Target, an XRE family transcription factor from Azospirillum: MTDEDIARQIAEDPDAPPDLSDAPPELVRVIHPPGGVNVRGIRAKLDLTQEEFAGRFGFSVNHLRDWEQGRTQPDASTQILLLVIEREPELVAAVVAQKSVGWSA

Starting binder, a 119-residue nanobody (VHH): EVQLVESGGGVVQPGGSLRLSCAASGSSFSDYYLAWYRQAPGKQRELVALIDTDGDTTSADSVKGRFTISRVNAKDTVYLQMNSLRPEDTALYYCYMLRITDDAAFGYWGQGTLVTVSS

Computed backbone of the complex, before any changes:
């Protein structure tokens, strides 16, 4: 199998993650939609319980519960981090595991 | 804007070594988290190694002890030293750069460089 054949198989795989080649630069901003960041939705996409999500990404489980119930909102920097988690959860989890502490948000 | 160019991929026999490079342009390189991801045919893209802004590193369990990520901020370049290569390491390897601020996150993907490990 040639190098070109391997690259083509990856690009044509219907189960492959989103297109990785020639992708435009990715910009994530806090956009303040009605209701804020959908924290429950992000956690559901990752198929994690509240306890698992909080532990993996370095959040207080009580803060996470309050955010999902609408009692409080994450601050601006935490909202950015949540959007990064949605897109690159492995990266954020690796930073948390490496430092044995949560992100300083 | 940031542009990323990976290089160093190729065909190698099991047990061999390769060093991947990813050169960035037009950015404040030292402010970025840097990572290598890979994607094999029929599999999901996975994180291989990460180096943070302080130079601390993390590697996936599957490559721990064999792959080493490093960065040289003066050259705007991140590297992946791949030793003791195995057939299951065959994949497209992508560099990824991420900068997080209070107001935004900026993520950039390279185009990928192919590594093939076969006898």
């Amino acid at each position: 199998m040639t190098d070109e054949d391997i690259a083509r198989q990856i690009a044509e795989d219907p189960d492959a993650p989103p297109d990785l080649s020639d992708a435009p630069p990715e910009l994530v901003r806090v956009i303040h939609p009605p209701g804020g960041v959908n924290v429950r939705g992000i956690r559901a996409k990752l198929d994690l319980t509240q306890e698992e999500f909080a532990g993996r990404f370095g959040f207080s489980v009580n803060h996470l519960r309050d955010w999902e119930q609408g009692r409080t909102q994450p601050d601006a920097s935490t909202q950015i981090l949540l959007l990064v988690i949605e897109r690159e959860p492995e990266l954020v989890a690796a930073v948390v595991a490496q430092k044995s502490v949560g992100w300083s948000a | 804007e940031v542009q990323l160019v990976e290089s160093g991929g190729g065909v190698v026999q099991p047990g061999g070594s390769l060093r991947l490079s990813c050169a960035a342009s037009g950015s404040s390189f030292s402010d970025y988290y840097l990572a290598w991801y890979r994607q094999a045919p029929g599999k999901q893209r996975e994180l291989v190694a990460l180096i943070d802004t302080d130079g601390d590193t993390t590697s996936a369990d599957s490559v721990k002890g064999r792959f080493t990520i490093s960065r040289v901020n003066a050259k705007d370049t991140v590297y992946l030293q791949m030793n003791s290569l195995r057939p299951e390491d065959t994949a497209l390897y992508y560099c990824y750069m991420l900068r997080i601020t209070d107001d935004a996150a900026f993520g950039y993907w390279g185009q990928g460089t192919l590594v093939t490990v076969s006898s």

In the starting model, the nanobody covered a helical surface of the target on which nonpolar V84, L91, A94 and V95, with nearby W103, were bordered by polar E88, E90, Q98 and K99. CDR2 lay against the stretch from target L91 to K99, CDR3 reached as far as target S77 and L27, and CDR1 and the framework added further contacts. Residues are numbered sequentially along each chain, not by an antibody scheme. All structures and outcomes described here were computed, and none was measured. Each mutant was made from, and compared with, the best design up to that point, called the template.

R99W was strongly disfavored by the calculation. Binder R99, in CDR3, had no persistent contact with the target, yet the mutant could not be placed reliably. The contacts did not explain this result, although the arginine may have helped to shape the loop.

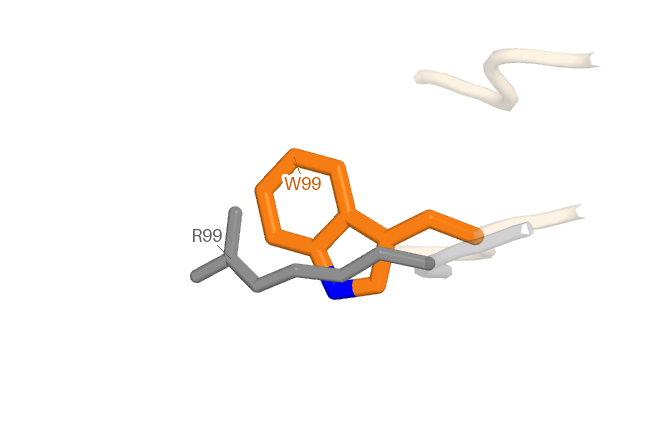
R99W, with the old side chain in gray and the new one in orange; target residues, blue in the close-ups, are here too distant to be drawn. Dashes in these pictures mark polar contacts in a single prediction; the discussion ignores those that don't recur across predictions.

The CDR3 mutant Y96R/I100T/D102P was a much poorer predicted binder. In the template, Y96 rested against target E88 and L91, I100 against target V84 and W103, and D102 against target S77. No dependable binding mode emerged for the mutant. Lost nonpolar surface and a backbone constrained by proline were both plausible causes, but their effects could not be separated.

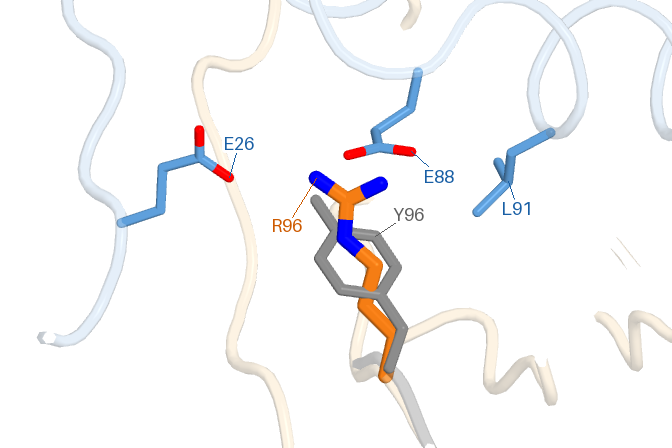
Y96R from the triple mutant, laid onto the template's pose beside target E26, E88 and L91.

D52M was predicted to bind far better and became the template. In CDR2, the aspartate had formed a salt bridge with target K99, whereas methionine lay against target V95, Q98 and K99. A flexible nonpolar side chain probably suited this spot because it could cover both the valine and the hydrocarbon portions of its polar neighbors, while binder D56 still paired with the lysine's charge. Elsewhere, binder F106 gained contact with target R29, and binder T58 lost its packing against target A94.

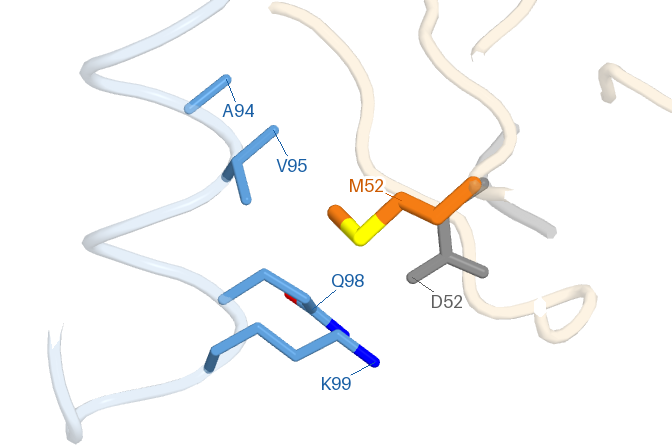
D52M with target A94, V95, Q98 and K99.

I100H/D103N/G107N, all in CDR3, was predicted to destabilize the complex severely. Binder I100 had occupied a hydrophobic patch formed by target I80, L81, V84 and W103. Binder D103 had only grazed target V30, I31, H32 and I80, and G107 had shared a main-chain hydrogen bond with target V28. The mutant's placement was uncertain. A more polar histidine might have fitted the patch poorly, though either asparagine could also have been responsible.

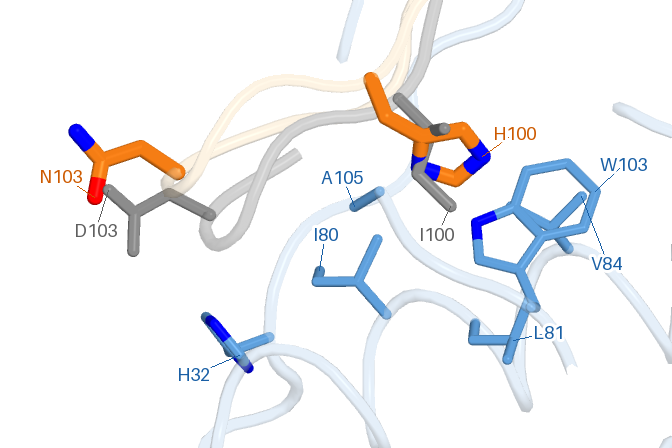
I100H and D103N laid onto the template's pose, near target H32, I80, L81, V84 and W103.

D56N was predicted to be very harmful. This CDR2 aspartate had hydrogen-bonded to target Q98 and formed a salt bridge with target K99. Asparagine kept no lasting contact, and binder M52 also parted from the lysine. Since the two side chains are nearly the same shape, the negative charge was probably what mattered.

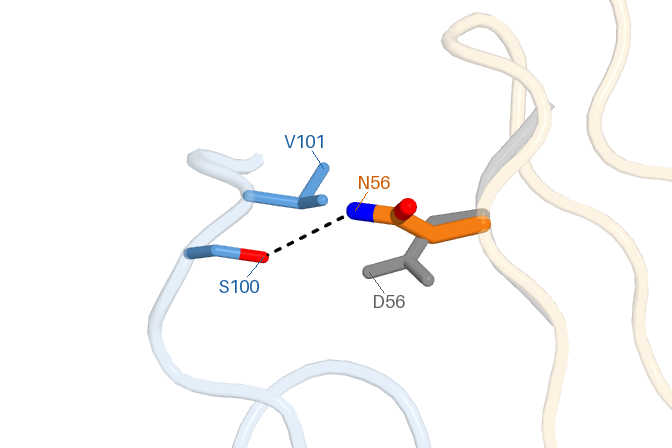
D56N near target S100 and V101, with the template laid onto the mutant's pose.

F106K made this template a far poorer predicted binder. The CDR3 phenylalanine had leaned on target R29, whereas the lysine found no consistent partner and the nanobody adopted a different pose. In this version of the loop, the ring may have helped to hold CDR3 against the target strand.

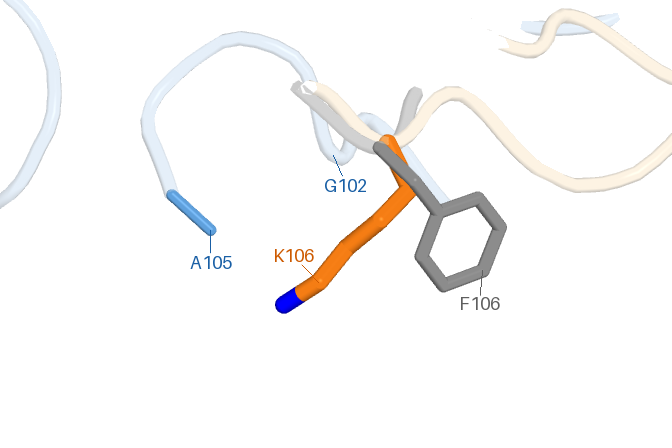
F106K near target G102 and A105, with the template laid onto the mutant's pose.

S28A was predicted to be harmless but offered no clear gain, and it was not kept. Neither residue at this CDR1 position engaged the target persistently, which was consistent with the neutral result. A contact gained between binder F106 and target L27 made no evident difference.

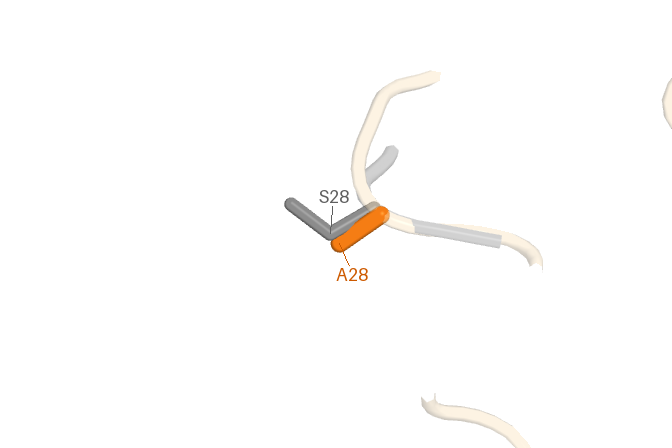
S28A, with no target residue near enough to be drawn.

The calculation was likewise indifferent to L50V, and leucine stayed. In CDR2, L50 had sat against target L91, while the shorter valine only brushed target L91, A94 and V95. The pose shifted, bringing binder T58 onto target A94 and Q98 and binder L98 onto target W103. Those gains may have offset the looser fit.

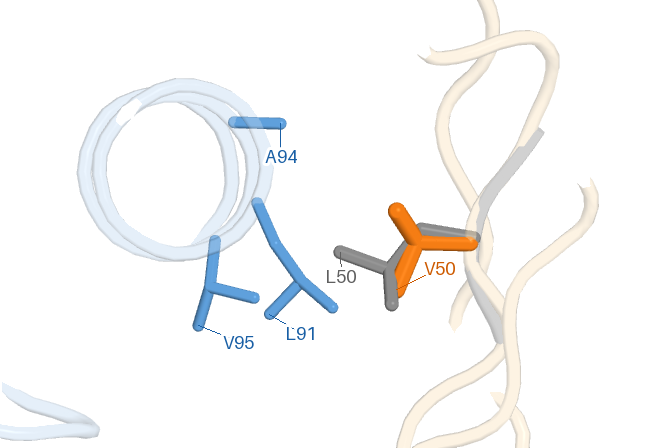
L50V with target L91, A94 and V95, the template being laid onto the mutant's pose.

D56Q/I100W/A105D was predicted to bind much worse. It removed the CDR2 charge that paired with target K99 and enlarged the CDR3 residue in the patch around target V84. It also put a carboxylate at binder position 105, where alanine had touched target V30 and hydrogen-bonded to its main chain. No trustworthy pose was obtained, and any of these mutations could have contributed.

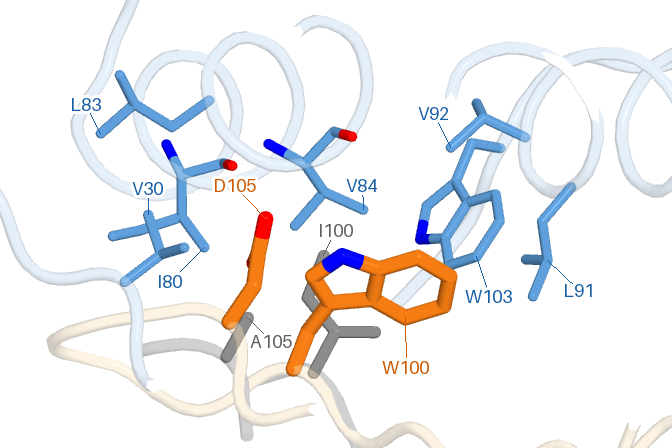
I100W and A105D laid onto the template's pose, among target residues including V30, I80, V84 and W103.

The calculation strongly disfavored D103M. Binder D103 had made only glancing contact with target V30, I31, H32 and I80, but the mutant had no well-defined position on the target. Such light contacts did not account for the loss. The aspartate may instead have supported the conformation of CDR3.

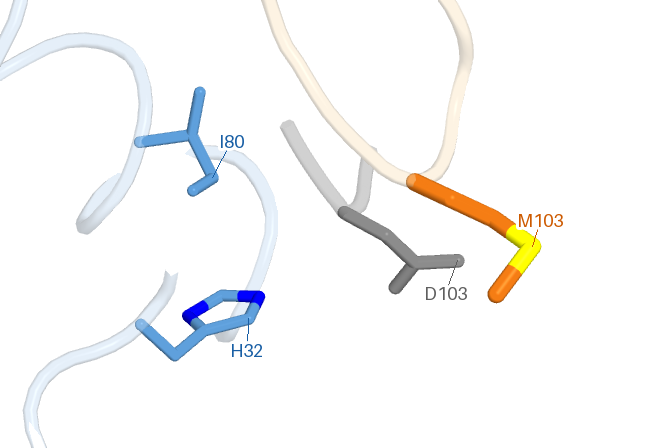
D103M laid onto the template's pose, near target H32 and I80.

Y96W was predicted to be highly destabilizing to the complex. At the base of CDR3, the tyrosine had fitted against target E88 and L91, and with tryptophan the nanobody could not be positioned with confidence. An aromatic ring alone was apparently insufficient, perhaps because the indole was too bulky or lacked the hydroxyl.

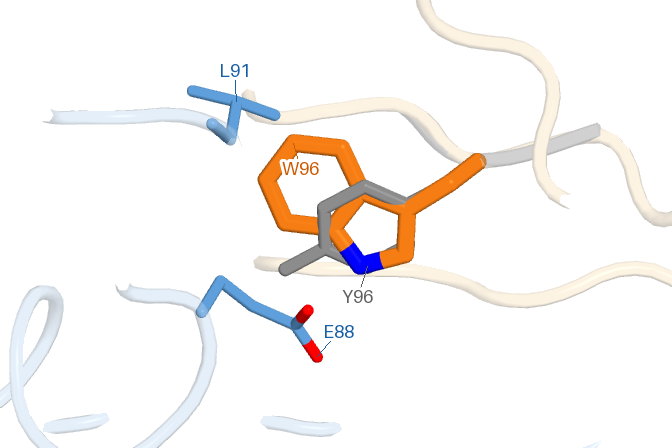
Y96W laid onto the template's pose, beside target E88 and L91.

Y96K was also a much poorer predicted binder. The lysine formed a salt bridge with target E88 but gave up the contact with target L91. Together with the other substitutions here, this suggested that the site needed tyrosine's particular fit across both residues, for which a complementary charge was no substitute.

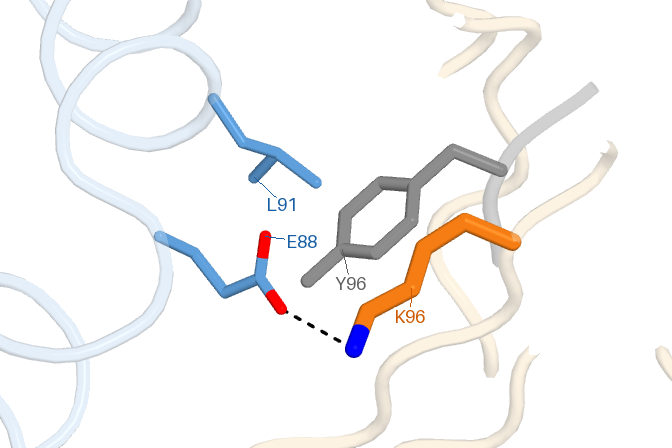
Y96K with target E88 and L91.

D102E left predicted binding about the same and was not adopted. Both acidic residues at this CDR3 position contacted target S77, although a backbone hydrogen bond to target H32 was absent with glutamate. The position seemed to tolerate the extra length.

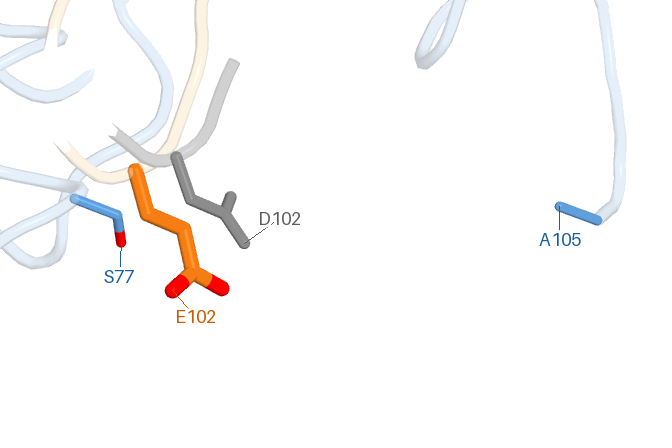
D102E with target S77 and A105.

A105W was predicted to be harmful. The CDR3 alanine had lain against target V30, joined to it by a main-chain hydrogen bond. Tryptophan instead reached target L81, V95 and V96 in a shifted pose. Binder G107 lost its main-chain bond to target V28, and binder D102 and F106 left target S77 and R29, respectively. The new hydrophobic contacts apparently did not make up for the broken pairing with the target strand.

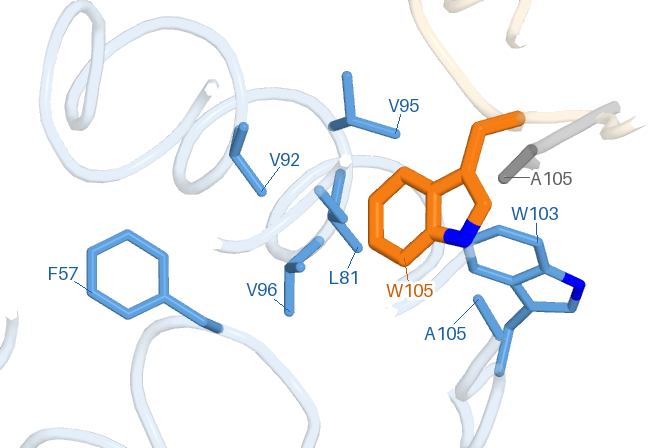
A105W among target residues including L81, V95 and V96, with the template laid onto the mutant's pose.

T58V/G107I/Y108L was favored by the calculation and became the template, with M52 retained. In CDR2, valine settled against target Q98, which threonine had only skimmed. In CDR3, I107 preserved the main-chain bond to target V28, and L108 contacted target E26 as well as L27, the tyrosine's former partner. Binder T57 lost its backbone hydrogen bond to target Q98, and binder L98 moved off target L91. Closer packing could have helped, as could replacing glycine with a β-branched residue suited to an extended strand, but no mutation was tested alone.

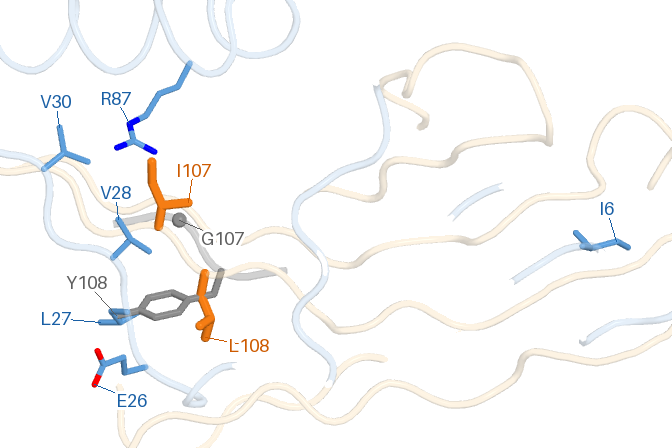
G107I and Y108L with target residues including E26, L27, V28, V30 and R87.

F106K, made again on the new template, was predicted to stabilize the complex and was carried forward. Phenylalanine had contacted target L27 and R29, whereas lysine lay along target V30, with no salt bridge evident. Binder Y96 replaced binder Y37 as the hydrogen-bond partner of target E88, and binder I100 moved from target V84 toward I80 and L81. The same mutation had been strongly disfavored before T58V/G107I/Y108L, so its effect depended on that background. Possibly the new neighbors held the strand well enough that the ring was no longer needed.

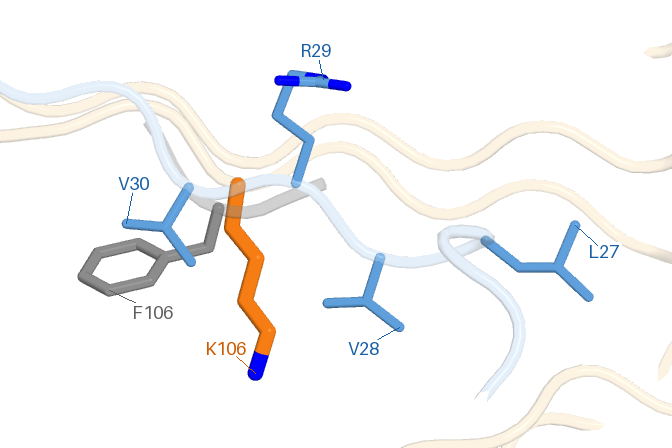
F106K with target L27, V28, R29 and V30.

A105L was predicted to bind far worse. In this template the strand pairing had slid by one residue, so that binder A105 touched target I31 and bonded to its main chain. Leucine abandoned that pairing for target L83 and V84, and the pose shifted. Although some earlier contacts returned, binder Y33 and I100 both lost target W103, and I100 also lost target L81. As with tryptophan, a larger hydrophobic side chain seemed to draw this position away from the strand and toward the helices.

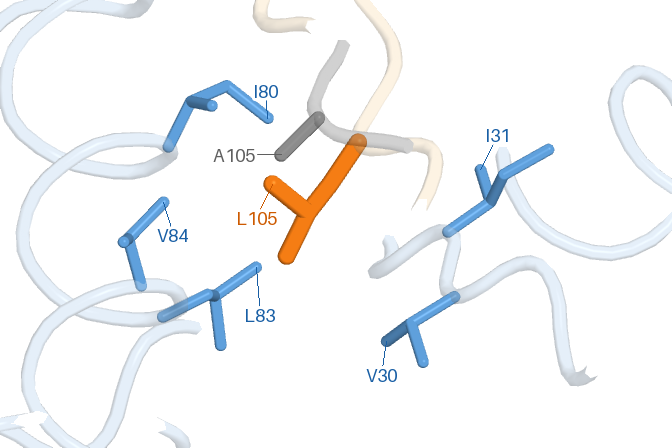
A105L with target V30, I31, I80, L83 and V84.

I107F gave a poorer predicted binder. The phenylalanine kept this CDR3 position's main-chain bond, now to target R29, and added packing against target R29, I31 and R87. The hydrogen bond to target E88 passed from binder Y96 back to Y37, and binder D103 gained a backbone hydrogen bond to target H32. These changes offered no clear explanation, but they showed that broader contact need not improve the prediction.

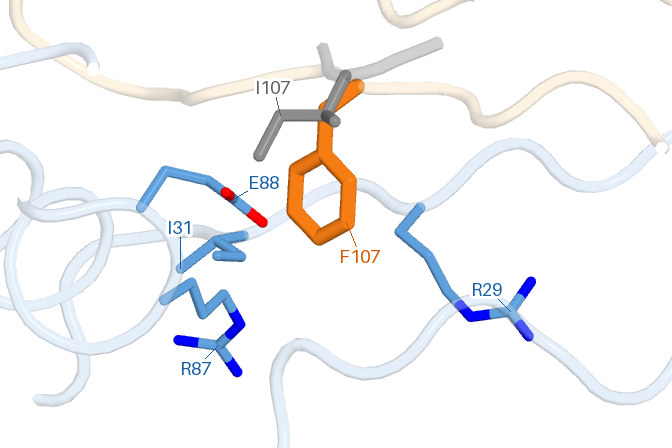
I107F with target R29, I31, R87 and E88.

D54Y was disfavored by the calculation. The CDR2 aspartate had formed a salt bridge with target K99, which tyrosine scarcely reached. Binder M52 and D56 lost their hold on the same lysine, suggesting that D54 helped to position it for the rest of the loop.

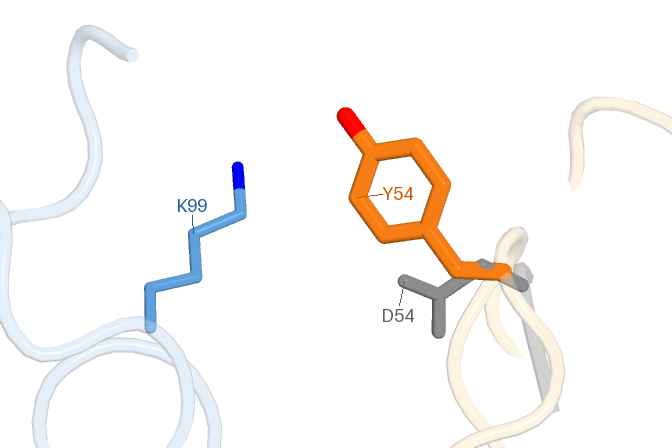
D54Y with target K99.

The best design overall carried D52M/T58V/F106K/G107I/Y108L. It was predicted to bind far better than the starting nanobody, and its interface was modelled with confidence.

Final sequence: EVQLVESGGGVVQPGGSLRLSCAASGSSFSDYYLAWYRQAPGKQRELVALIMTDGDTVSADSVKGRFTISRVNAKDTVYLQMNSLRPEDTALYYCYMLRITDDAAKILWGQGTLVTVSS

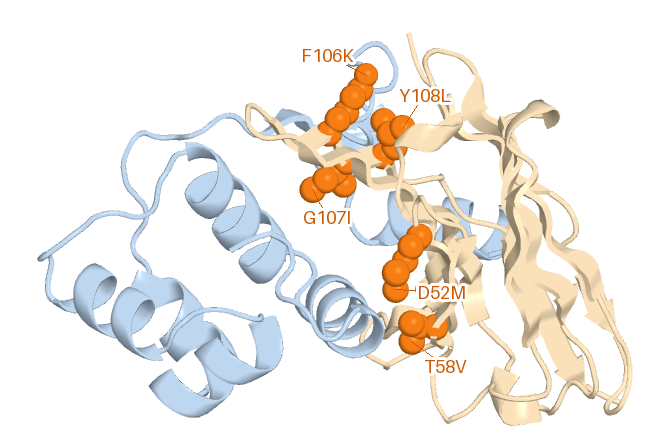
The whole final complex, with the target in pale blue, the binder in pale orange and the side chains that differ from the start as orange spheres.

Taken together, the predictions favored a binder that engaged both the target's helical surface and its short strand. In CDR2, they favored methionine at position 52 over target V95, Q98 and K99, with aspartates at 54 and 56 to pair with the lysine. Across the helices, they favored tyrosine at binder position 96 against target E88 and L91. Binder Y33, L98 and I100 covered the nonpolar surface around target W103, although none was mutated alone. Along the strand, the preferred arrangement paired the main chains of binder A105, I107 and W109 with target I31, R29 and L27. It called for a small side chain at 105 and isoleucine rather than phenylalanine at 107, with lysine at 106 helpful only once V58, I107 and L108 were present.

Conservative mutations at binder positions 28, 50 and 102 were tolerated without benefit. The predictions argued against removing the charge at 54 or 56, enlarging 105, or replacing Y96 even to gain a salt bridge. They also argued against bulky nonpolar replacements for binder R99 and D103, despite how little those residues touched the target.